# Substitutions in a minibinder against bacterial thioredoxin

The target is bacterial thioredoxin.

Target sequence: MAVIELTKQNFQSEVAESKEKVLIDFWASWCGPCRMVSPIVDEIAEESPAGVKVCKVNVDEQPELAQQFQVMSIPTLLVMKDGKPVASSVGARPKQFIVKMIEEA

Starting minibinder: SSEAVRLAREYLREGRSLEEVVRRLARELGGGDSPRAVGRAFARSLSPRERRVLERRIGFAAVLEDPDASDETIVKAVAWALRLLFRLFRQ

Predicted complex (target, then binder):
């Protein structure tokens, strides 16, 4: 499954109206730890554990989305379910941590 | 909190862009006219605790040492660092 690039324009349909859990990776190009997390998020998207939809938000291009969820550290991984945030983590985390967070949400 | 954090709070409250905030801080922190020089001056102004938080949360020192980082990238990183410190230490 391909990673979806989120914008203000597609957030409602891709996240708020999603029937699947959605994992959102908030990132920026200048963020060193984000470079560690990005390939892990890509692997999760390819494997689609628990049927999760995987999205990314570039906080420099989508500051309003980052503000909406009060994202102040990057990377931030957010799990959405039924249009509501249900789990999150901050900082670089190993893949098994992220997969477990998705499963348990 | 540092003088940079107090000034950044005021500038952001005024609705200024992150880039404007960083440029104004260049004058207040005595940095040169380059974003990298401003970033280094900002880093020197930090307390040990603030420095540890920025390193853990965003790897801040690395962006200042990255020769491939553009001026725009440095400005955005400093601006994000200021917003983070404001949120965490503004009590």

All structures and binding outcomes here are computed predictions, not measurements.

## Step 1: G59->F

Binder G59 sits in a loop and only grazes target P33. Compared with the starting design, our first incumbent, G59->F is predicted to preserve affinity.

The phenyl ring rests on P33 and binder R57 picks up target M72, while binder W80 loses target V71. These changes may offset one another. Glycine stays.

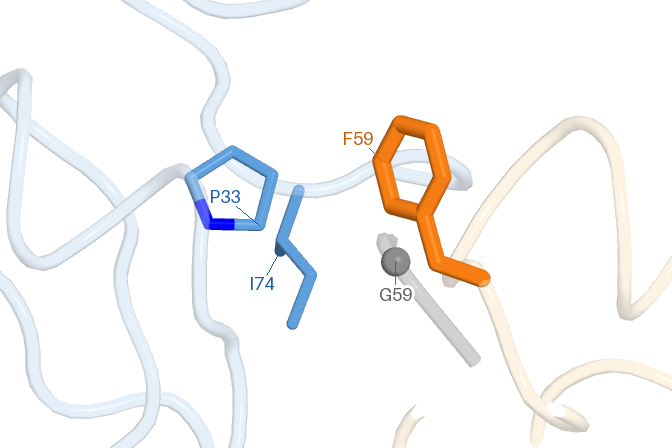
G59->F beside target P33 and I74, with the old side chain in gray, the new one in orange and target residues in blue. The close-ups each come from a single predicted structure, whose polar contacts are dashed; only those that persist from model to model count as bonds in the text.

## Step 2: W80->L

Binder W80, on helix 6, lies against target W30, V59, V71, M72 and I74 and hydrogen bonds to the M72 backbone. With the incumbent as reference, the prediction for W80->L comes out worse.

The leucine variant cannot be placed reliably on the target, so there are no new contacts to read. Plausibly, a smaller aliphatic side chain cannot cover the broad hydrophobic patch that the indole spans. The substitution is dropped.

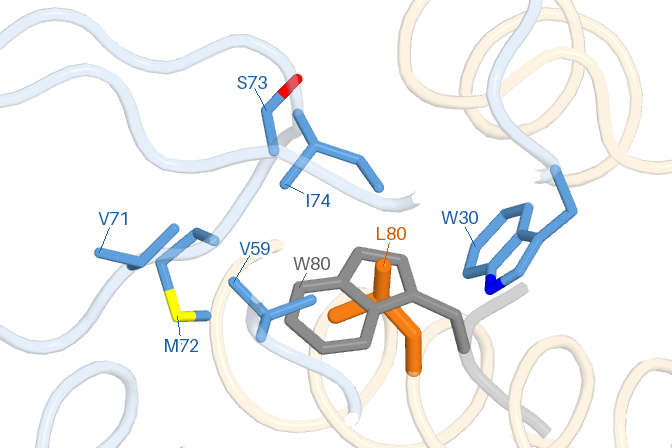
W80->L with target W30, V59, V71, M72, S73 and I74.

## Step 3: L84->M

One turn along helix 6, binder L84 leans on target M72. Carrying L84->M, the binder is expected to bind less well than the incumbent.

Here too the bound arrangement is uncertain, and contacts cannot explain the result. Methionine is hydrophobic like leucine but more flexible, which might make it costlier to hold in place. L84 stays.

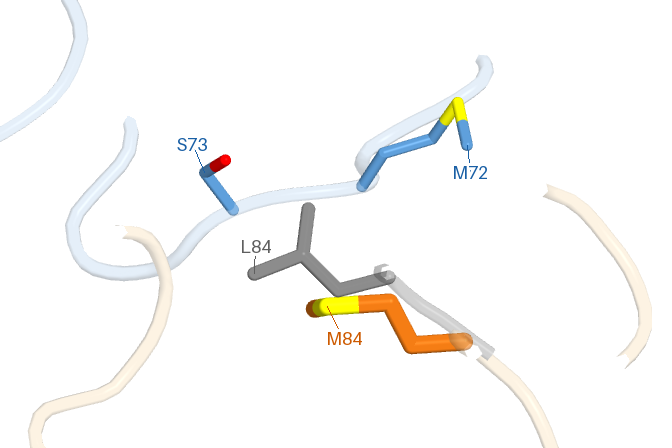
L84->M next to target M72 and S73.

## Step 4: T73->E

Binder T73, early in helix 6, touches target W30. In the computed comparison, T73->E strengthens binding by a large margin, and this variant becomes the incumbent.

The glutamate forms a hydrogen bond to target S29. It is tempting to credit that bond, but the substitution also replaces a short, beta-branched residue with a longer one that generally suits a helix better. Reach, helix preference and polarity could each contribute, and this step cannot separate them.

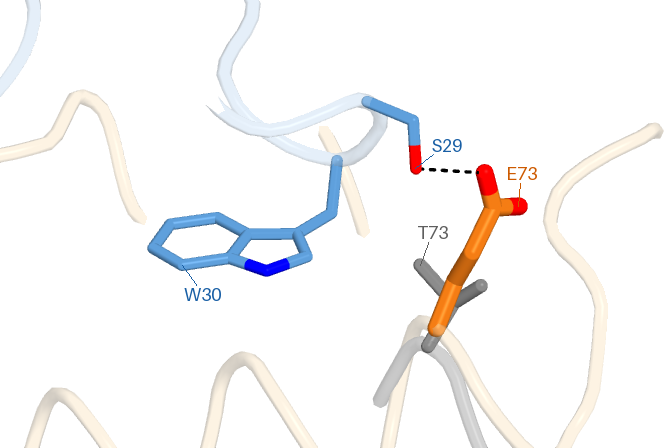
T73->E beside target S29 and W30.

## Step 5: K76->W

Binder K76, also on helix 6, lies against target D60. The K76->W variant is predicted to underperform the incumbent badly.

Tryptophan still touches D60, but binder W80 loses its hydrogen bond to the target M72 backbone. Lysine's positive charge probably suits the nearby carboxylate, even though no salt bridge is modelled, and the bulky indole may also disturb the fit a turn away. K76 is kept.

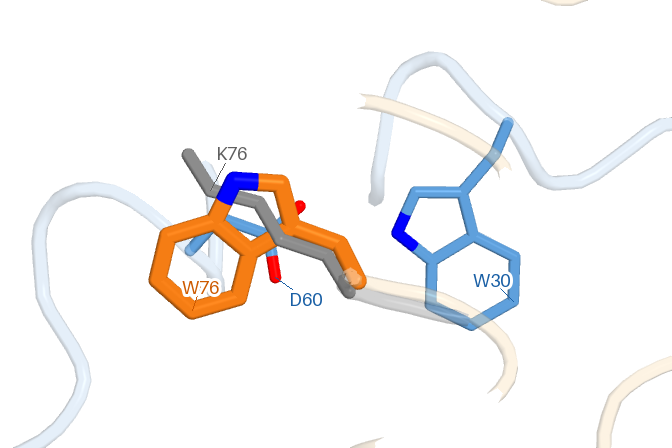
K76->W with target W30 and D60.

## Step 6: I58->G

On helix 4, binder I58 contacts target W30 and I74. The prediction for I58->G places it below the incumbent.

Glycine only skims target W30, S73 and I74. Two hydrogen bonds disappear: one between the backbones of binder R57 and target I74, the other from binder W80 to the target M72 backbone. Binder W80 and R83 gain contact with target I74 and P63, respectively, and binder R87 hydrogen bonds to the target V71 backbone. That apparently does not make up for the missing hydrophobic side chain, and glycine may also loosen the helix. The incumbent stands.

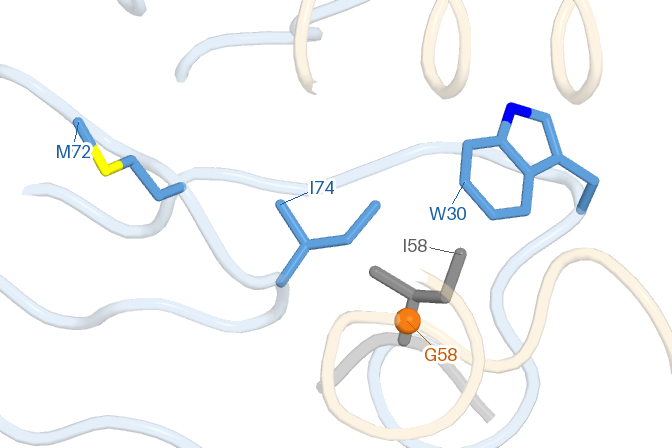
I58->G near target W30, M72 and I74.

## Step 7: W80->F

In the incumbent, binder W80 touches target W30, V59 and M72 and hydrogen bonds to the M72 backbone. Relative to that design, W80->F is predicted to enhance affinity, and it is carried forward with E73.

Phenylalanine keeps W30 and V59 but gives up M72, hydrogen bond included, while binder R57 gains packing against that methionine. The indole's hydrogen bond therefore looks dispensable. A more compact ring may settle more easily here while still offering the flat face that leucine lacks.

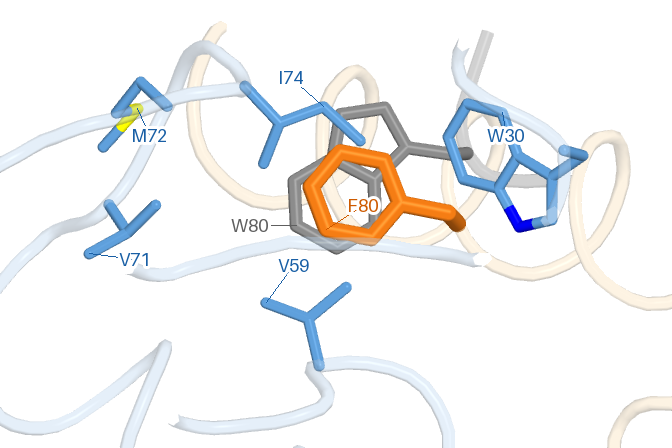
W80->F among target W30, V59, V71, M72 and I74.

## Step 8: F80->V

Binder F80 now rests on target W30 and V59. Set against the incumbent, F80->V comes out far worse in predicted binding.

Valine reaches only W30. Elsewhere, binder R57 gains a hydrogen bond to the target M72 backbone and binder R83 meets target P63, but the salt bridge from binder D66 to target R35 is lost. Together with the leucine result, this suggests that a small hydrophobic side chain cannot do the ring's job. F80 remains.

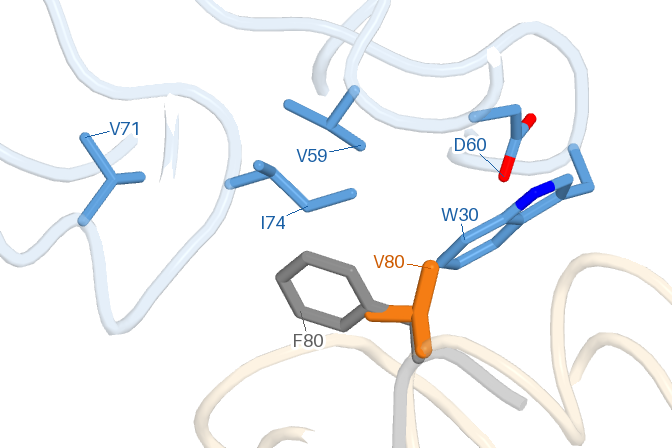
F80->V with target W30, V59, D60, V71 and I74.

## Step 9: I58->M

Back on helix 4, binder I58 sits against target W30 and I74. With I58->M, the binder is expected to bind better than the incumbent, so M58 joins E73 and F80.

Methionine itself contacts only W30, but binder F80 now reaches target I74 and binder R87 meets target Q67. A likely reading is that the longer, unbranched chain maintains the W30 contact while letting helix 6 seat more favorably.

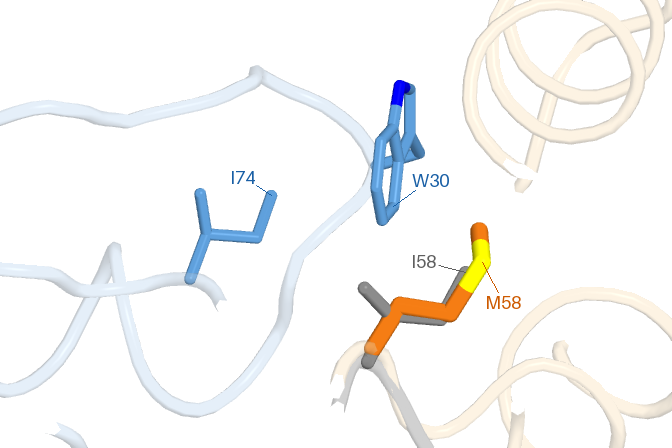
I58->M beside target W30 and I74.

## Step 10: L84->I

Binder L84 is still in contact with target M72. In the calculations, L84->I leaves binding essentially unchanged.

Isoleucine just brushes M72, binder R87 loses target Q67, and binder R57 gains a hydrogen bond to target S73. The gain may balance the lighter packing along helix 6. The incumbent keeps leucine.

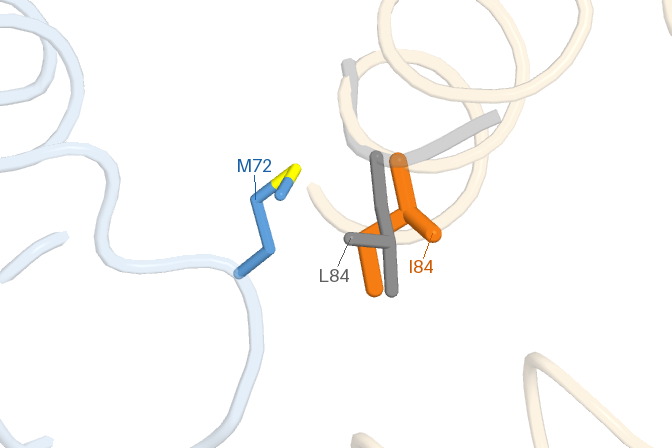
L84->I next to target M72.

## Step 11: L84->M

The substitution from step 3 returns, now in a binder with M58, E73 and F80, where L84 again lies on target M72. L84->M is predicted to underperform the incumbent and is not kept.

This time the methionine can be placed, and it touches M72 as leucine does, so the contacts do not explain the drop. Since isoleucine is tolerated, the position may prefer a compact, branched side chain to a flexible one.

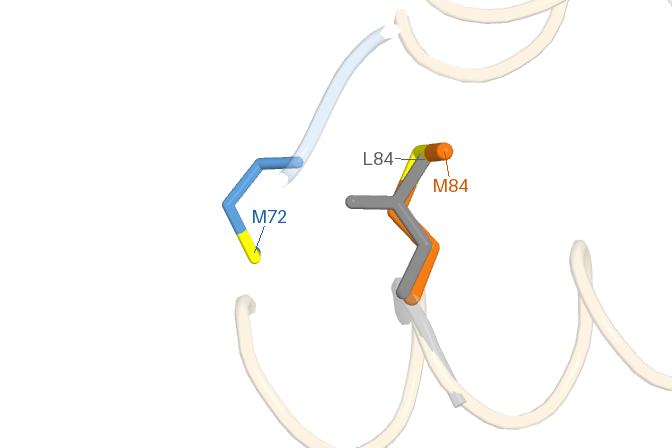
L84->M next to target M72.

## Step 12: M58->V

Binder M58 rests against target W30. The modelled affinity of M58->V falls far below that of the incumbent.

Valine touches both target W30 and I74, yet binder E73 loses its packing against target S29. A short, beta-branched residue may reach these partners only by shifting the binder at the expense of the fit elsewhere. Touching more residues need not mean a better interface. M58 stays.

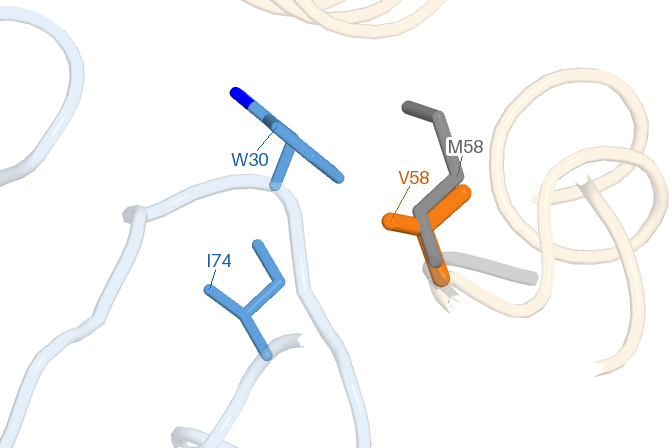
M58->V with target W30 and I74.

## Step 13: A69->L

Binder A69 is a loop residue with no consistent contact to the target. Compared with the incumbent, A69->L is predicted to leave affinity about where it is.

Leucine does reach target W30. Several binder side chains already surround that tryptophan, so another contact from a loop may have little to add. Alanine is retained.

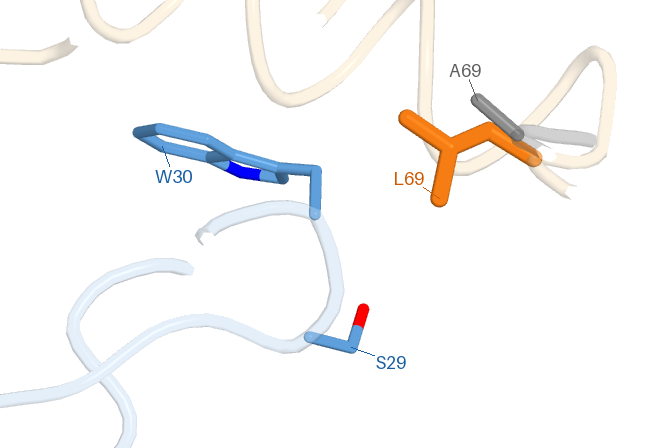
A69->L near target S29 and W30.

## Step 14: R90->P

Binder R90 lies in the C-terminal loop and has no lasting partner on the target. With the incumbent as reference, R90->P is computed to be roughly equivalent.

Proline does not engage the target either, and binder R87 loses target Q67 at no evident cost. A position this near the chain end can probably accept proline's restricted backbone. The incumbent is unchanged.

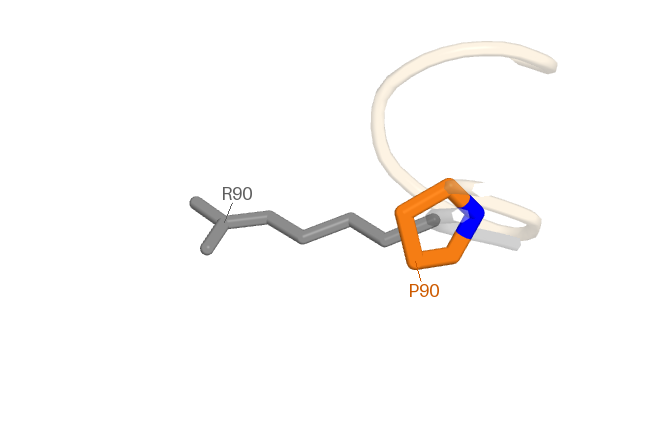
R90->P, with no target residue close enough to be drawn.

## Step 15: A79->K

Binder A79 is next to F80 on helix 6 but does not reliably touch the target. Carrying A79->K, the binder is expected to bind much like the incumbent.

Lysine finds no steady partner, which probably explains why the added charge matters little. The contact between binder R87 and target Q67 drops out again, suggesting it is a minor one. A79 stays.

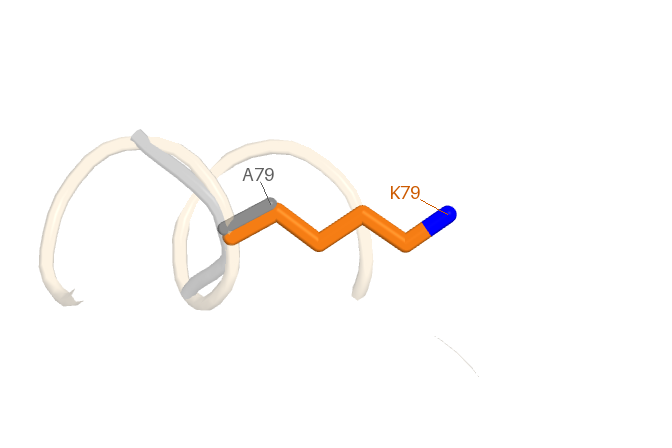
A79->K, with no target residue near enough to appear.

## Step 16: F80->Y

Binder F80 currently spans target W30, V59 and I74. In the computed comparison, F80->Y makes no clear difference to binding.

Tyrosine keeps W30 and V59, loses I74 and hydrogen bonds to the target M72 backbone, while binder R57 gains a hydrogen bond to target S73. New hydrogen bonds often only repay the cost of taking polar groups out of water, which may be the case here. The ring against W30 and V59 seems to be what counts, and F80 is kept.

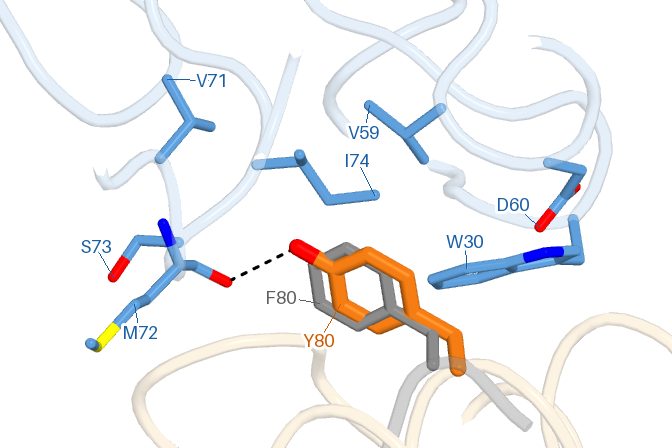
F80->Y among target W30, V59, D60, V71, M72, S73 and I74.

## Step 17: E73->M

Binder E73 hydrogen bonds to target S29 and lies against both S29 and W30. The E73->M variant is predicted to match the incumbent.

Methionine keeps both packing contacts without the hydrogen bond or the charge. This sheds light on step 4: the large gain over threonine more likely comes from a long, helix-friendly chain reaching along S29 and W30 than from the carboxylate. E73 stays in place.

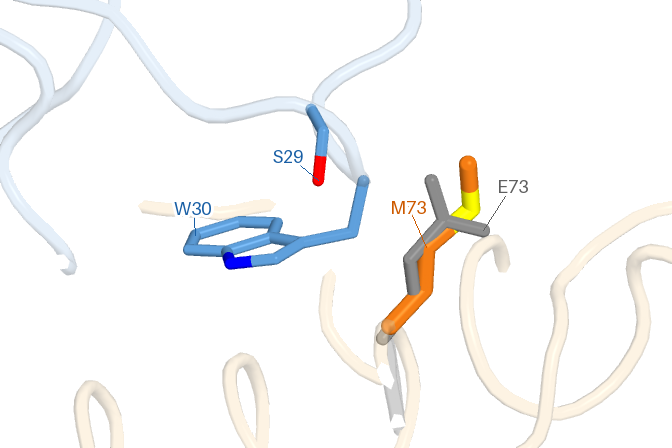
E73->M beside target S29 and W30.

## Step 18: K76->I

Binder K76 still sits against target D60. The prediction for K76->I puts it far below the incumbent.

No dependable bound structure emerges, so the reason cannot be read from contacts. Still, two differently shaped hydrophobic residues now fare badly here, which points to a preference for a flexible, positively charged side chain beside D60. Lysine is retained.

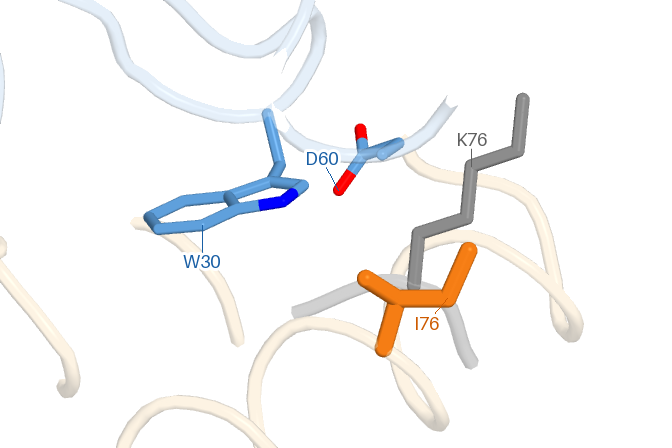
K76->I with target W30 and D60.

## Step 19: R57->Y

Binder R57, on helix 4, lies along target M72 and S73 and hydrogen bonds to the M72 backbone. Its own backbone also bonds to target S73 and to the backbone of target I74. Compared with the incumbent, R57->Y is predicted to reduce affinity.

Tyrosine retains the packing and the bond to S73, but not the bonds to M72 and I74. Binder F80 also loses target I74, and binder R87 loses target Q67. Arginine's long, flexible hydrogen bond donor probably helps align the binder with this target loop in a way the stiffer ring cannot. R57 stays.

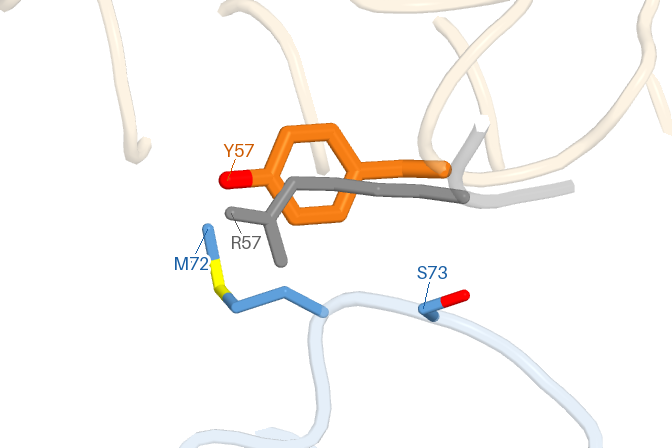
R57->Y beside target M72 and S73.

## The best design and what this target wants

The best design is the incumbent from step 9. It carries I58->M, T73->E and W80->F and is predicted to bind far better than the start, with a confidently modelled interface.

Final sequence: SSEAVRLAREYLREGRSLEEVVRRLARELGGGDSPRAVGRAFARSLSPRERRVLERRMGFAAVLEDPDASDEEIVKAVAFALRLLFRLFRQ

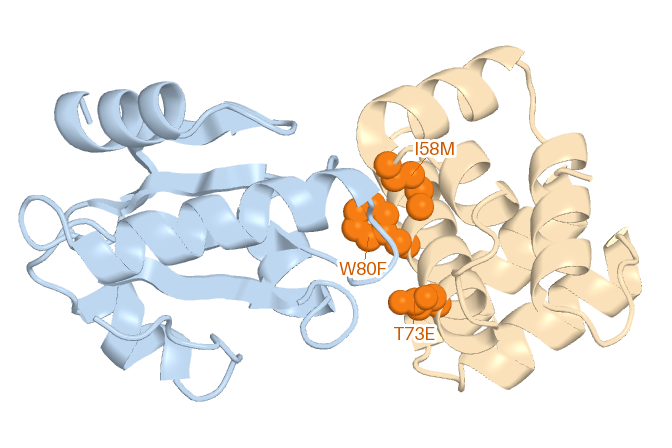
The whole final complex, with the target in pale blue, the binder in pale orange and the side chains that differ from the start as orange spheres.

The predictions favor a binder that surrounds target W30 and follows the target loop from M72 to I74. Binder position 80 wants an aromatic ring against target W30 and V59, with phenylalanine ahead of tryptophan and tyrosine about level with phenylalanine. Binder positions 58 and 73 do best with long, unbranched chains: methionine at 58 against W30, and glutamate or methionine at 73 along target S29 and W30.

Around that center, the predictions favor binder K76 beside target D60, binder R57 hydrogen bonding to the target loop, and leucine or isoleucine at binder position 84 near target M72. In the final model, binder V63 and A77 also touch target W30, binder D66 pairs with target R35, binder R83 meets target P63, and binder R87 and L88 lie on target M72, though no substitution tests those positions.

The choices to avoid on the binder, going by these predictions, are leucine or valine at 80, glycine or valine at 58, threonine at 73, tryptophan or isoleucine at 76, methionine at 84 and tyrosine at 57. The substitutions tried at binder positions 59, 69, 79 and 90 make little difference, even when they add a contact. Every predicted gain comes from refitting a side chain that already touches target W30.